# Editing a nanobody against a muconolactone Delta-isomerase family protein

The target is a muconolactone Delta-isomerase family protein from Aurantimicrobium, possibly a single domain of it. The binder is a nanobody (VHH). All structures and binding effects described here are computational predictions, not experimental measurements.

Target sequence: MSEFMVISTFKPGTDMSDVMKVVEEEKLKVKELQAAGRMGQIFLAVPQGKVFINLDAEDAVAAEAAVKELPMSAWWDLEVFTLSGKA

Starting nanobody: QVQLQESGGGLVQAGGSLRLSCAASGRSIDFLIRGWYRQAPGKERELVATINFLGGRKYADSVRGRFTIARDNAKNTVYLQMNSLNPEDTAVYYCNATSLDLQEFEPYSYWGQGTQVTVSS

Predicted complex (target, then binder):
């Protein structure tokens, strides 16, 4: 298991009214993944349209796949970063 | 707590213009969607215009081409420029904003108290 940060950026032209329809499903999936120890903290950078998601996963492909389990990922472009450690 | 305060309403002749402002105050607030709704007597409240945090704008068909929504993030204010007004635009205009509650991961909506716009013929 390694630690990752996935940076999720809302795509240009996203209709936020559609995103709001899946908020309850998003909450439930986040709680499920956090309870399973697969997902850590989530940080929001609303002015920049970004969501930072901490994950423990086997590799970067698995980290990305975990984020794609979230309904809101339908509107995101993802960047995956392997975390080397804390300074 | 967050408070929204509308200003700029009033009486205007048909064909005229008004600019509504909605200033947000209170705690540090990042809004997902900000906008304007209106309600004429005996009618349901209807969407007029919205702007999301990505800059995407939406307009009701009845105001497209005549109204423009804009924002000033430094002043935490959203504007509605209303041109070519006609009597059918007469209504109370309400400012609205939606944020995300980080603790509950829940959308949370805020409303102003409204400002009257009256368009005389």
């Amino acid at each position: 298991m390694s630690e990752f940060m996935v940076i999720s950026t809302f795509k240009p032209g996203t209709d936020m009214s559609d995103v709001m329809k899946v908020v309850e499903e998003e909450k439930l999936k986040v709680k499920e993944l956090q309870a399973a120890g697969r997902m850590g903290q989530i940080f929001l950078a609303v002015p920049q349209g970004k969501v930072f998601i901490n994950l423990d996963a086997e590799d970067a492909v698995a980290a990305e796949a975990a984020v794609k389990e979230l309904p809101m990922s339908a509107w995101w472009d993802l960047e995956v970063f392997t975390l080397s450690g804390k300074a | 707590q967050v408070q929204l305060q509308e200003s700029g309403g009033g009486l205007v002749q048909a064909g005229g213009s008004l600019r509504l402002s909605c200033a947000a105050s209170g705690r540090s607030i990042d809004f997902l969607i900000r906008g304007w709704y209106r309600q004429a007597p005996g009618k349901e409240r209807e969407l007029v215009a919205t702007i999301n945090f990505l800059g995407g704008r939406k307009y009701a068909d009845s105001v497209r081409g005549r109204f423009t929504i804009a924002r000033d993030n430094a002043k935490n204010t959203v504007y509605l420029q209303m041109n070519s007004l006609n009597p059918e635009d007469t209504a109370v205009y309400y400012c609205n904003a939606t944020s995300l509650d980080l603790q509950e991961f829940e959308p949370y909506s805020y409303w102003g108290q409204g400002t009257q716009v009256t368009v005389s013929s």

Numbering runs sequentially along each chain, without an antibody numbering scheme. The target's site combines a greasy helical surface (Met16, Met20, Val23, Val30, Val46) with the strand residues Phe10 and Leu44. Its charged residues include Asp15, Glu24, Glu26 and Lys27.

Each variant is compared with the baseline, the best design so far. Edited positions always belong to the nanobody.

## 1. I29D

I29D is predicted to be neutral, so the starting design remains the baseline. Neither isoleucine nor aspartate at this CDR1 position holds a steady contact with the target, which probably explains why adding a charge matters so little.

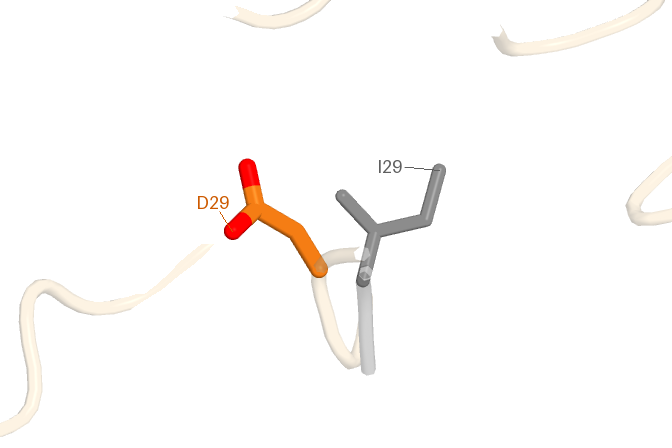
I29D is shown with the old side chain gray and the new one orange; target residues, blue in these close-ups, are too distant to be drawn here. Only one of the repeated predictions is pictured each time, with dashes for its possible hydrogen bonds; the discussion ignores those that don't recur across predictions.

## 2. F53L

F53L is predicted to impair binding and is dropped. In CDR2, Phe53 rests against the target's Phe10, Met16, Val46 and Gly49. With leucine, the complex cannot be modelled reliably. Keeping a hydrophobic side chain is apparently not enough to stand in for the ring.

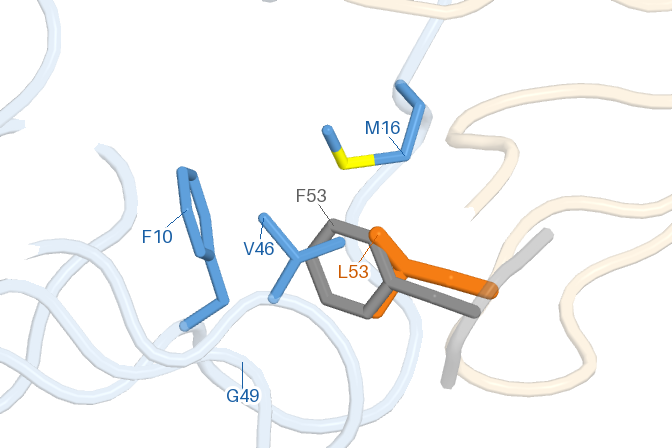
F53L is shown with the target's Phe10, Met16, Val46 and Gly49.

## 3. E104Q

E104Q leaves predicted binding about the same and is not kept. Glu104, in CDR3, makes a backbone hydrogen bond to the target's Lys27, whereas glutamine only grazes that residue. Neither this bond nor the negative charge seems essential here.

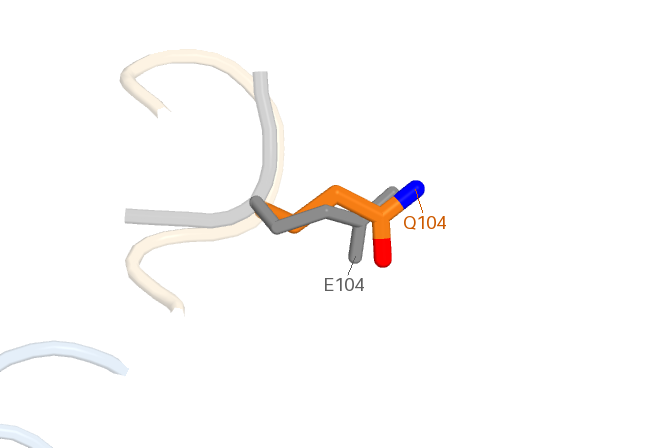
E104Q is shown, with no target residue near enough to draw.

## 4. K58N

K58N is a poorer predicted binder and is discarded. Lys58, in CDR2, forms a salt bridge with the target's Asp15, and the variant has no dependable pose. Asparagine is shorter and uncharged, so loss of that pairing is a plausible cause.

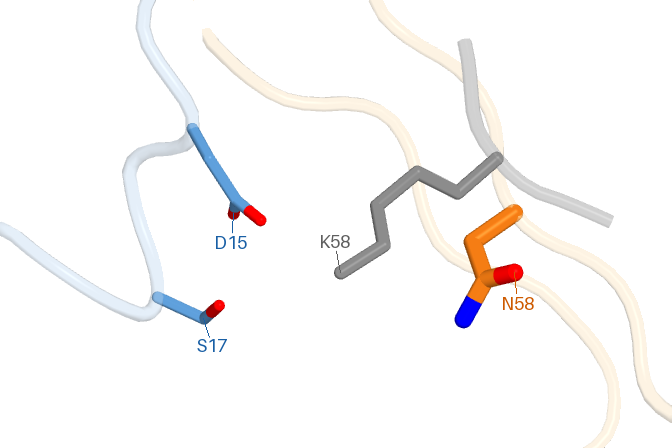
K58N is shown with the target's Asp15 and Ser17.

## 5. L102M

L102M is predicted to be neutral, and the baseline stands. Methionine lies against the target's Leu44 just as leucine does, and nearby Phe105 gains contact with the target's Val30. This CDR3 position appears to accept either greasy side chain.

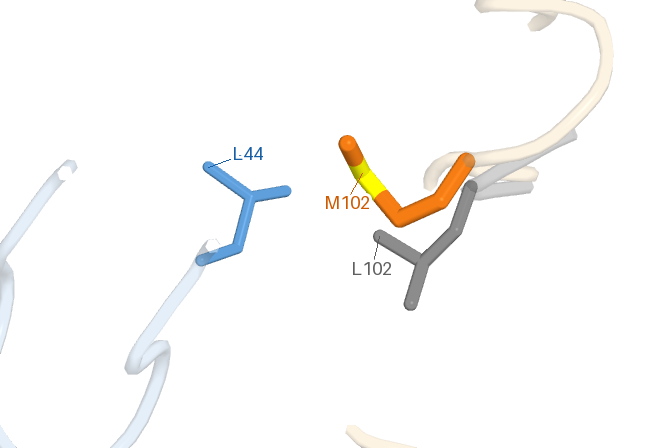
L102M is shown beside the target's Leu44.

## 6. F53L+F105Y

F53L+F105Y is predicted to be deleterious and is set aside. In the baseline, Phe53 meets the patch around the target's Phe10, and Phe105 lies along the target's Glu26 and Lys27. The variant cannot be placed with confidence. F53L alone behaves similarly, so this says little about tyrosine at 105.

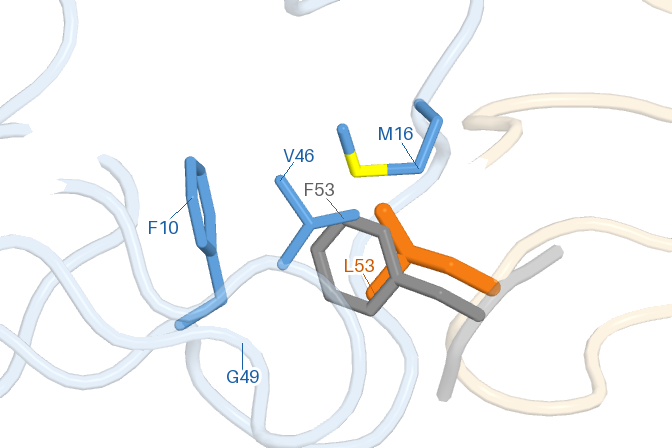
The F53L edit of this pair is shown with the target's Phe10, Met16, Val46 and Gly49.

## 7. F53N

F53N is predicted to improve binding and becomes the baseline. Asparagine gives up the ring's contacts with the target's Phe10, Met16 and Gly49, but stays against Val46 and hydrogen-bonds to its backbone. Elsewhere, Ile33 reaches the target's Ser17, while Leu32 leaves Val46.

Leucine and asparagine are similar in size, but only asparagine has a side chain that can hydrogen-bond. That likely explains their different outcomes: even a greasy patch can offer polar backbone atoms.

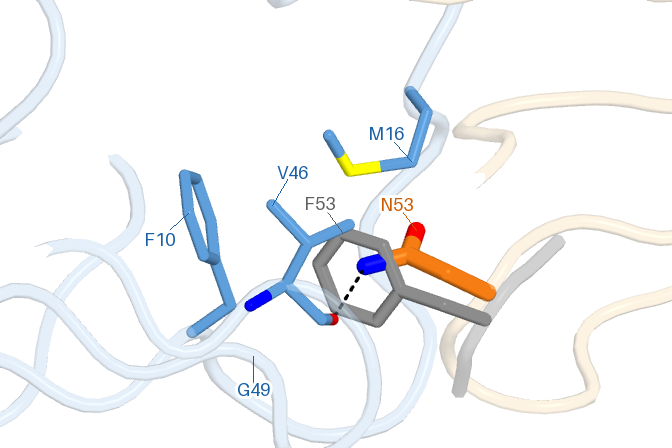
F53N is shown with the target's Phe10, Met16, Val46 and Gly49.

## 8. L32V

L32V is a better predicted binder and is carried forward. In CDR1, leucine touches the target's Met20, while the shorter valine meets both Met16 and Met20. CDR3 also shifts: Thr98 and Leu100 reach Met20, and Leu100 meets the target's Leu44.

Phe105 loses contact with the target's Lys27. Glu106 loses its salt bridge to that lysine but also escapes the like charge of the target's Glu24. The smaller side chain may let the nanobody settle more snugly over the methionines.

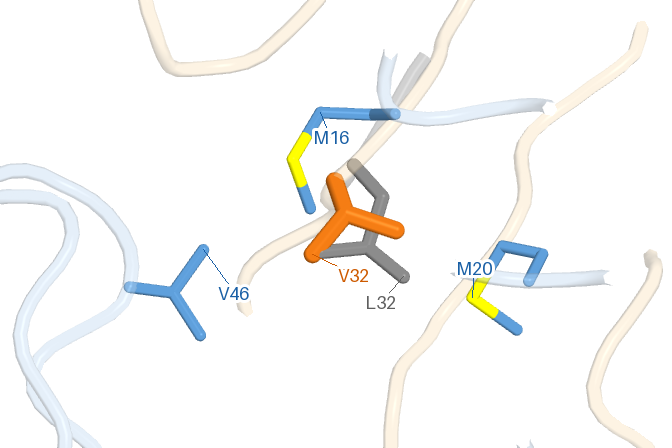
L32V is shown with the target's Met16, Met20 and Val46.

## 9. E104T

E104T is predicted to impair binding greatly and is rejected. Both side chains now only brush the target's Lys27, so the visible changes lie elsewhere. Thr98 leaves the target's Met20, Leu100 leaves Leu44, and Leu102 moves from Glu26 to Leu44. Phe105 returns to Lys27, and Glu106 again approaches Glu24.

Since glutamine was tolerated earlier, threonine's branching near the backbone may matter more than the lost charge, perhaps by reshaping CDR3.

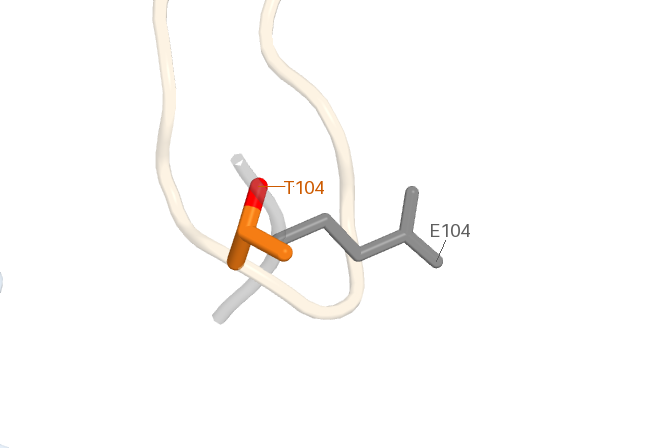
E104T is shown, with no target residue close enough to appear.

## 10. T98L+S99T

T98L+S99T is a much poorer predicted binder, so the baseline is unchanged. In CDR3, Thr98 sits against the target's Met20, and Ser99 skims it. The variant yields no trustworthy pose. Added bulk could disturb the loop, but neither edit can be blamed separately.

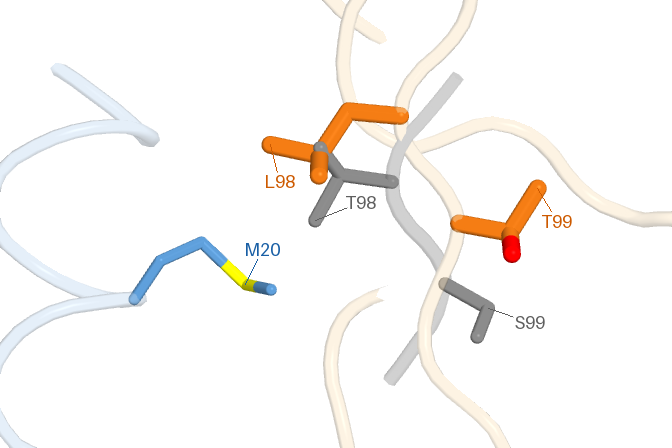
T98L+S99T is shown with the target's Met20.

## 11. F105Y

F105Y makes little difference to predicted binding and is not adopted. Phe105 has no stable target contact in this baseline, and tyrosine only just reaches the target's Lys31. The added hydroxyl seems to have room but no useful partner.

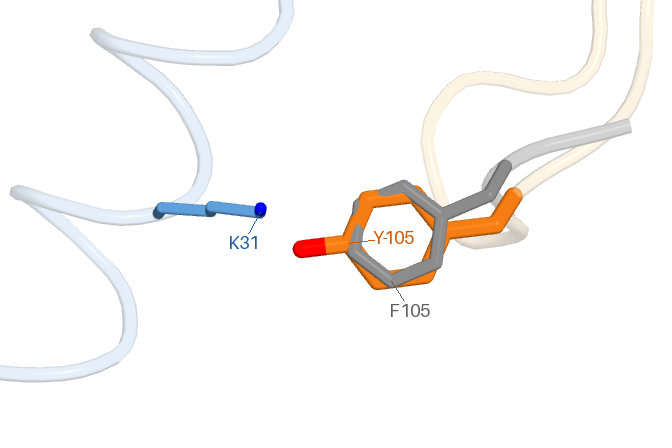
F105Y is shown near the target's Lys31.

## 12. S109H

S109H is predicted to be strongly deleterious and is dropped. Neither residue at this CDR3 position touches the target steadily. Yet in CDR2, Asn53 loses its packing with the target's Val46, and Leu54 leaves Thr14 and Met16. Meanwhile Leu102 gains the target's Leu44, and Phe105 gains Lys27. The effect looks indirect, and the contacts do not reveal how it arises.

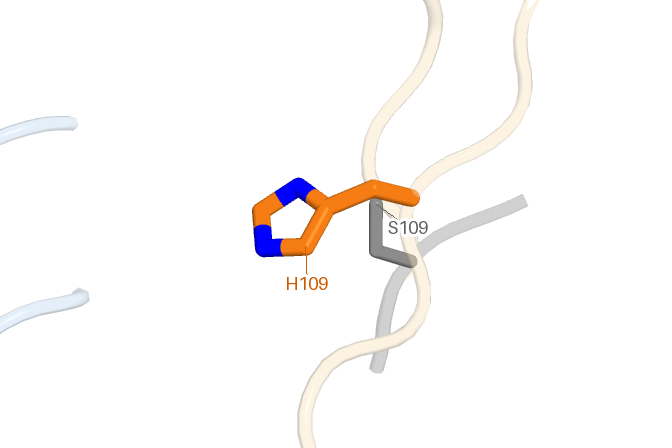
S109H is shown, with no target residue within drawing range.

## 13. K58L+T98F

K58L+T98F is predicted to impair binding severely and is discarded. In the baseline, Lys58 pairs with the target's Asp15 and hydrogen-bonds to Ser17, while Thr98 touches Met20. No reliable pose emerges for the variant. Leucine can make neither of the lysine's bonds, echoing K58N, though the bulky Phe98 may also contribute.

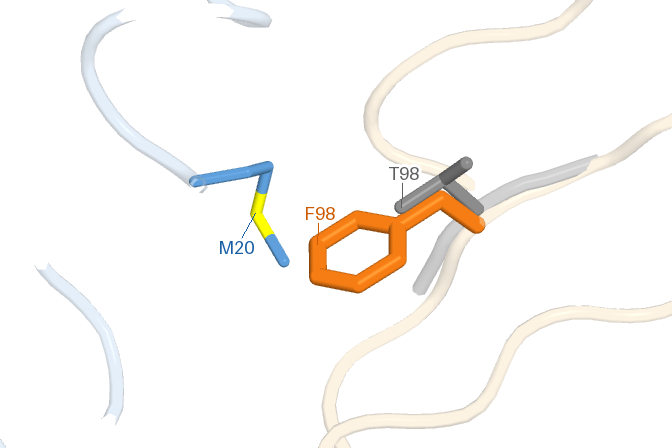
T98F is shown with the target's Met20, with the variant laid onto the earlier design's pose.

## 14. I29D+L102A+P107L

I29D+L102A+P107L is predicted to be beneficial, and all three edits enter the baseline. Leu107, in CDR3, lies against the target's Met20 and Val23, where proline had no steady contact in the preceding baseline. Ala102 meets the target's Leu44, whereas leucine lay along Glu26 and Lys27. Asp29 only grazes the target's Val46 and Pro47, which Asp30 stops packing against.

Ile33 gains contact with the target's Met20 as Leu100 loses it, Phe105 regains Lys27, and Glu106 nears Glu24. Better matching of greasy surfaces by CDR3 is a reasonable explanation, but no single edit can take the credit.

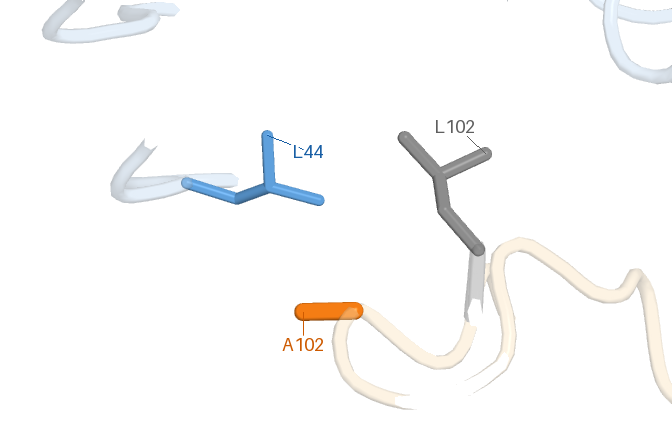
L102A is shown with the target's Leu44, with the old binder laid onto the new pose.

## 15. F31I+N52D

F31I+N52D is a better predicted binder and becomes the baseline. In CDR1, position 31 makes only glancing contact with the target's Val46 before and after. In CDR2, Asn52 hydrogen-bonds to the backbone of the target's Thr14; Asp52 bonds to the backbone of Met16 instead, and both pack against that methionine. Phe105 gains the target's Val30, while Ile33 and Thr98 leave Met20.

A carboxylate is a good acceptor for a backbone NH, which may offset its closeness to the target's negative Asp15. The two edits are not tested separately, however.

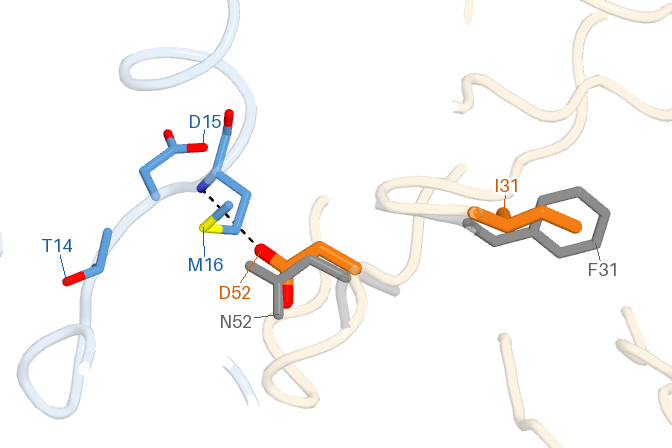
N52D and F31I are shown with the target's Thr14, Asp15 and Met16.

## 16. D30E+T98L+F105Y

D30E+T98L+F105Y is predicted to be neutral and is not retained. Glu30, like aspartate, scarcely reaches the target's Val46. Tyr105 keeps the ring's contacts with the target's Lys27 and Val30, and Leu98 adds one with Met20. Leucine can evidently fit at 98 in this setting, but the extra contact comes with no net predicted gain.

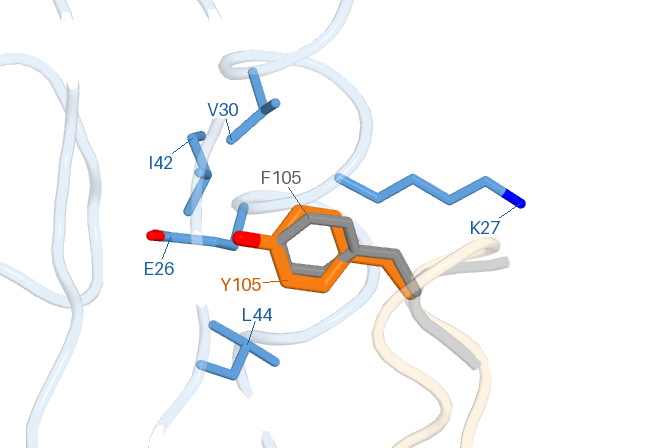
The F105Y edit is shown with the target's Glu26, Lys27, Val30, Ile42 and Leu44.

## 17. L107F

L107F is a far poorer predicted binder and is rejected. Phenylalanine touches the target's Met20 and Val23, as leucine does, but the surrounding contacts change. Val32 loses Met20, Leu100 loses Val23, and Asn53 no longer packs against the target's Val46, although Ile33 and Thr98 gain Met20. The larger ring may wedge its neighbours out of place.

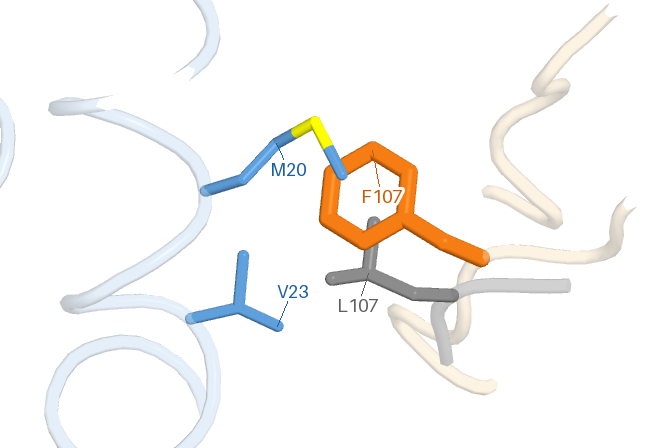
L107F is shown with the target's Met20 and Val23.

## The final design

The best design is variant 15, carrying I29D+F31I+L32V+N52D+F53N+L102A+P107L. It is a far better predicted binder than the start, and its interface is modelled with confidence.

Final nanobody: QVQLQESGGGLVQAGGSLRLSCAASGRSDDIVIRGWYRQAPGKERELVATIDNLGGRKYADSVRGRFTIARDNAKNTVYLQMNSLNPEDTAVYYCNATSLDAQEFELYSYWGQGTQVTVSS

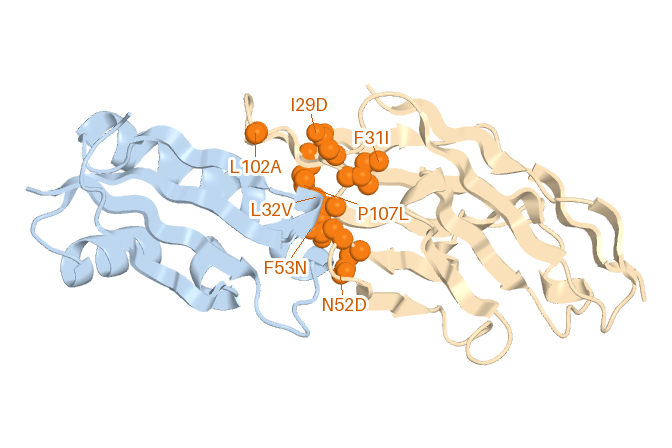
The final complex is shown with the target pale blue, the binder pale orange and the side chains that differ from the start as orange spheres.

## What this target wants

The predictions favor modestly sized aliphatic side chains over the target's greasy surface. The nanobody's Val32 and Ile33 cover Met16, while Val32 and Leu107 share Met20. Leu100 and Leu107 meet Val23, Leu100 and Ala102 meet Leu44, and Leu54 lies against Phe10, Thr14 and Met16. At 105, either phenylalanine or tyrosine suits the target's Lys27 and Val30.

In CDR2, they favor well-placed polar groups: Asn53 for the backbone of the target's Val46, and Lys58 for Asp15 and Ser17. Asp52 bonds to the backbone of Met16, though its benefit is not isolated. In CDR3, Glu104 and Glu106 engage the target's Lys27, with Glu106 still close to the like-charged Glu24.

The predictions argue against replacing Lys58 with a neutral residue, and against leucine at 53, threonine at 104, phenylalanine at 107, histidine at 109 and the pair T98L+S99T. Overall, they favor a snug fit over added bulk, with care even at CDR3 positions that hardly meet the target.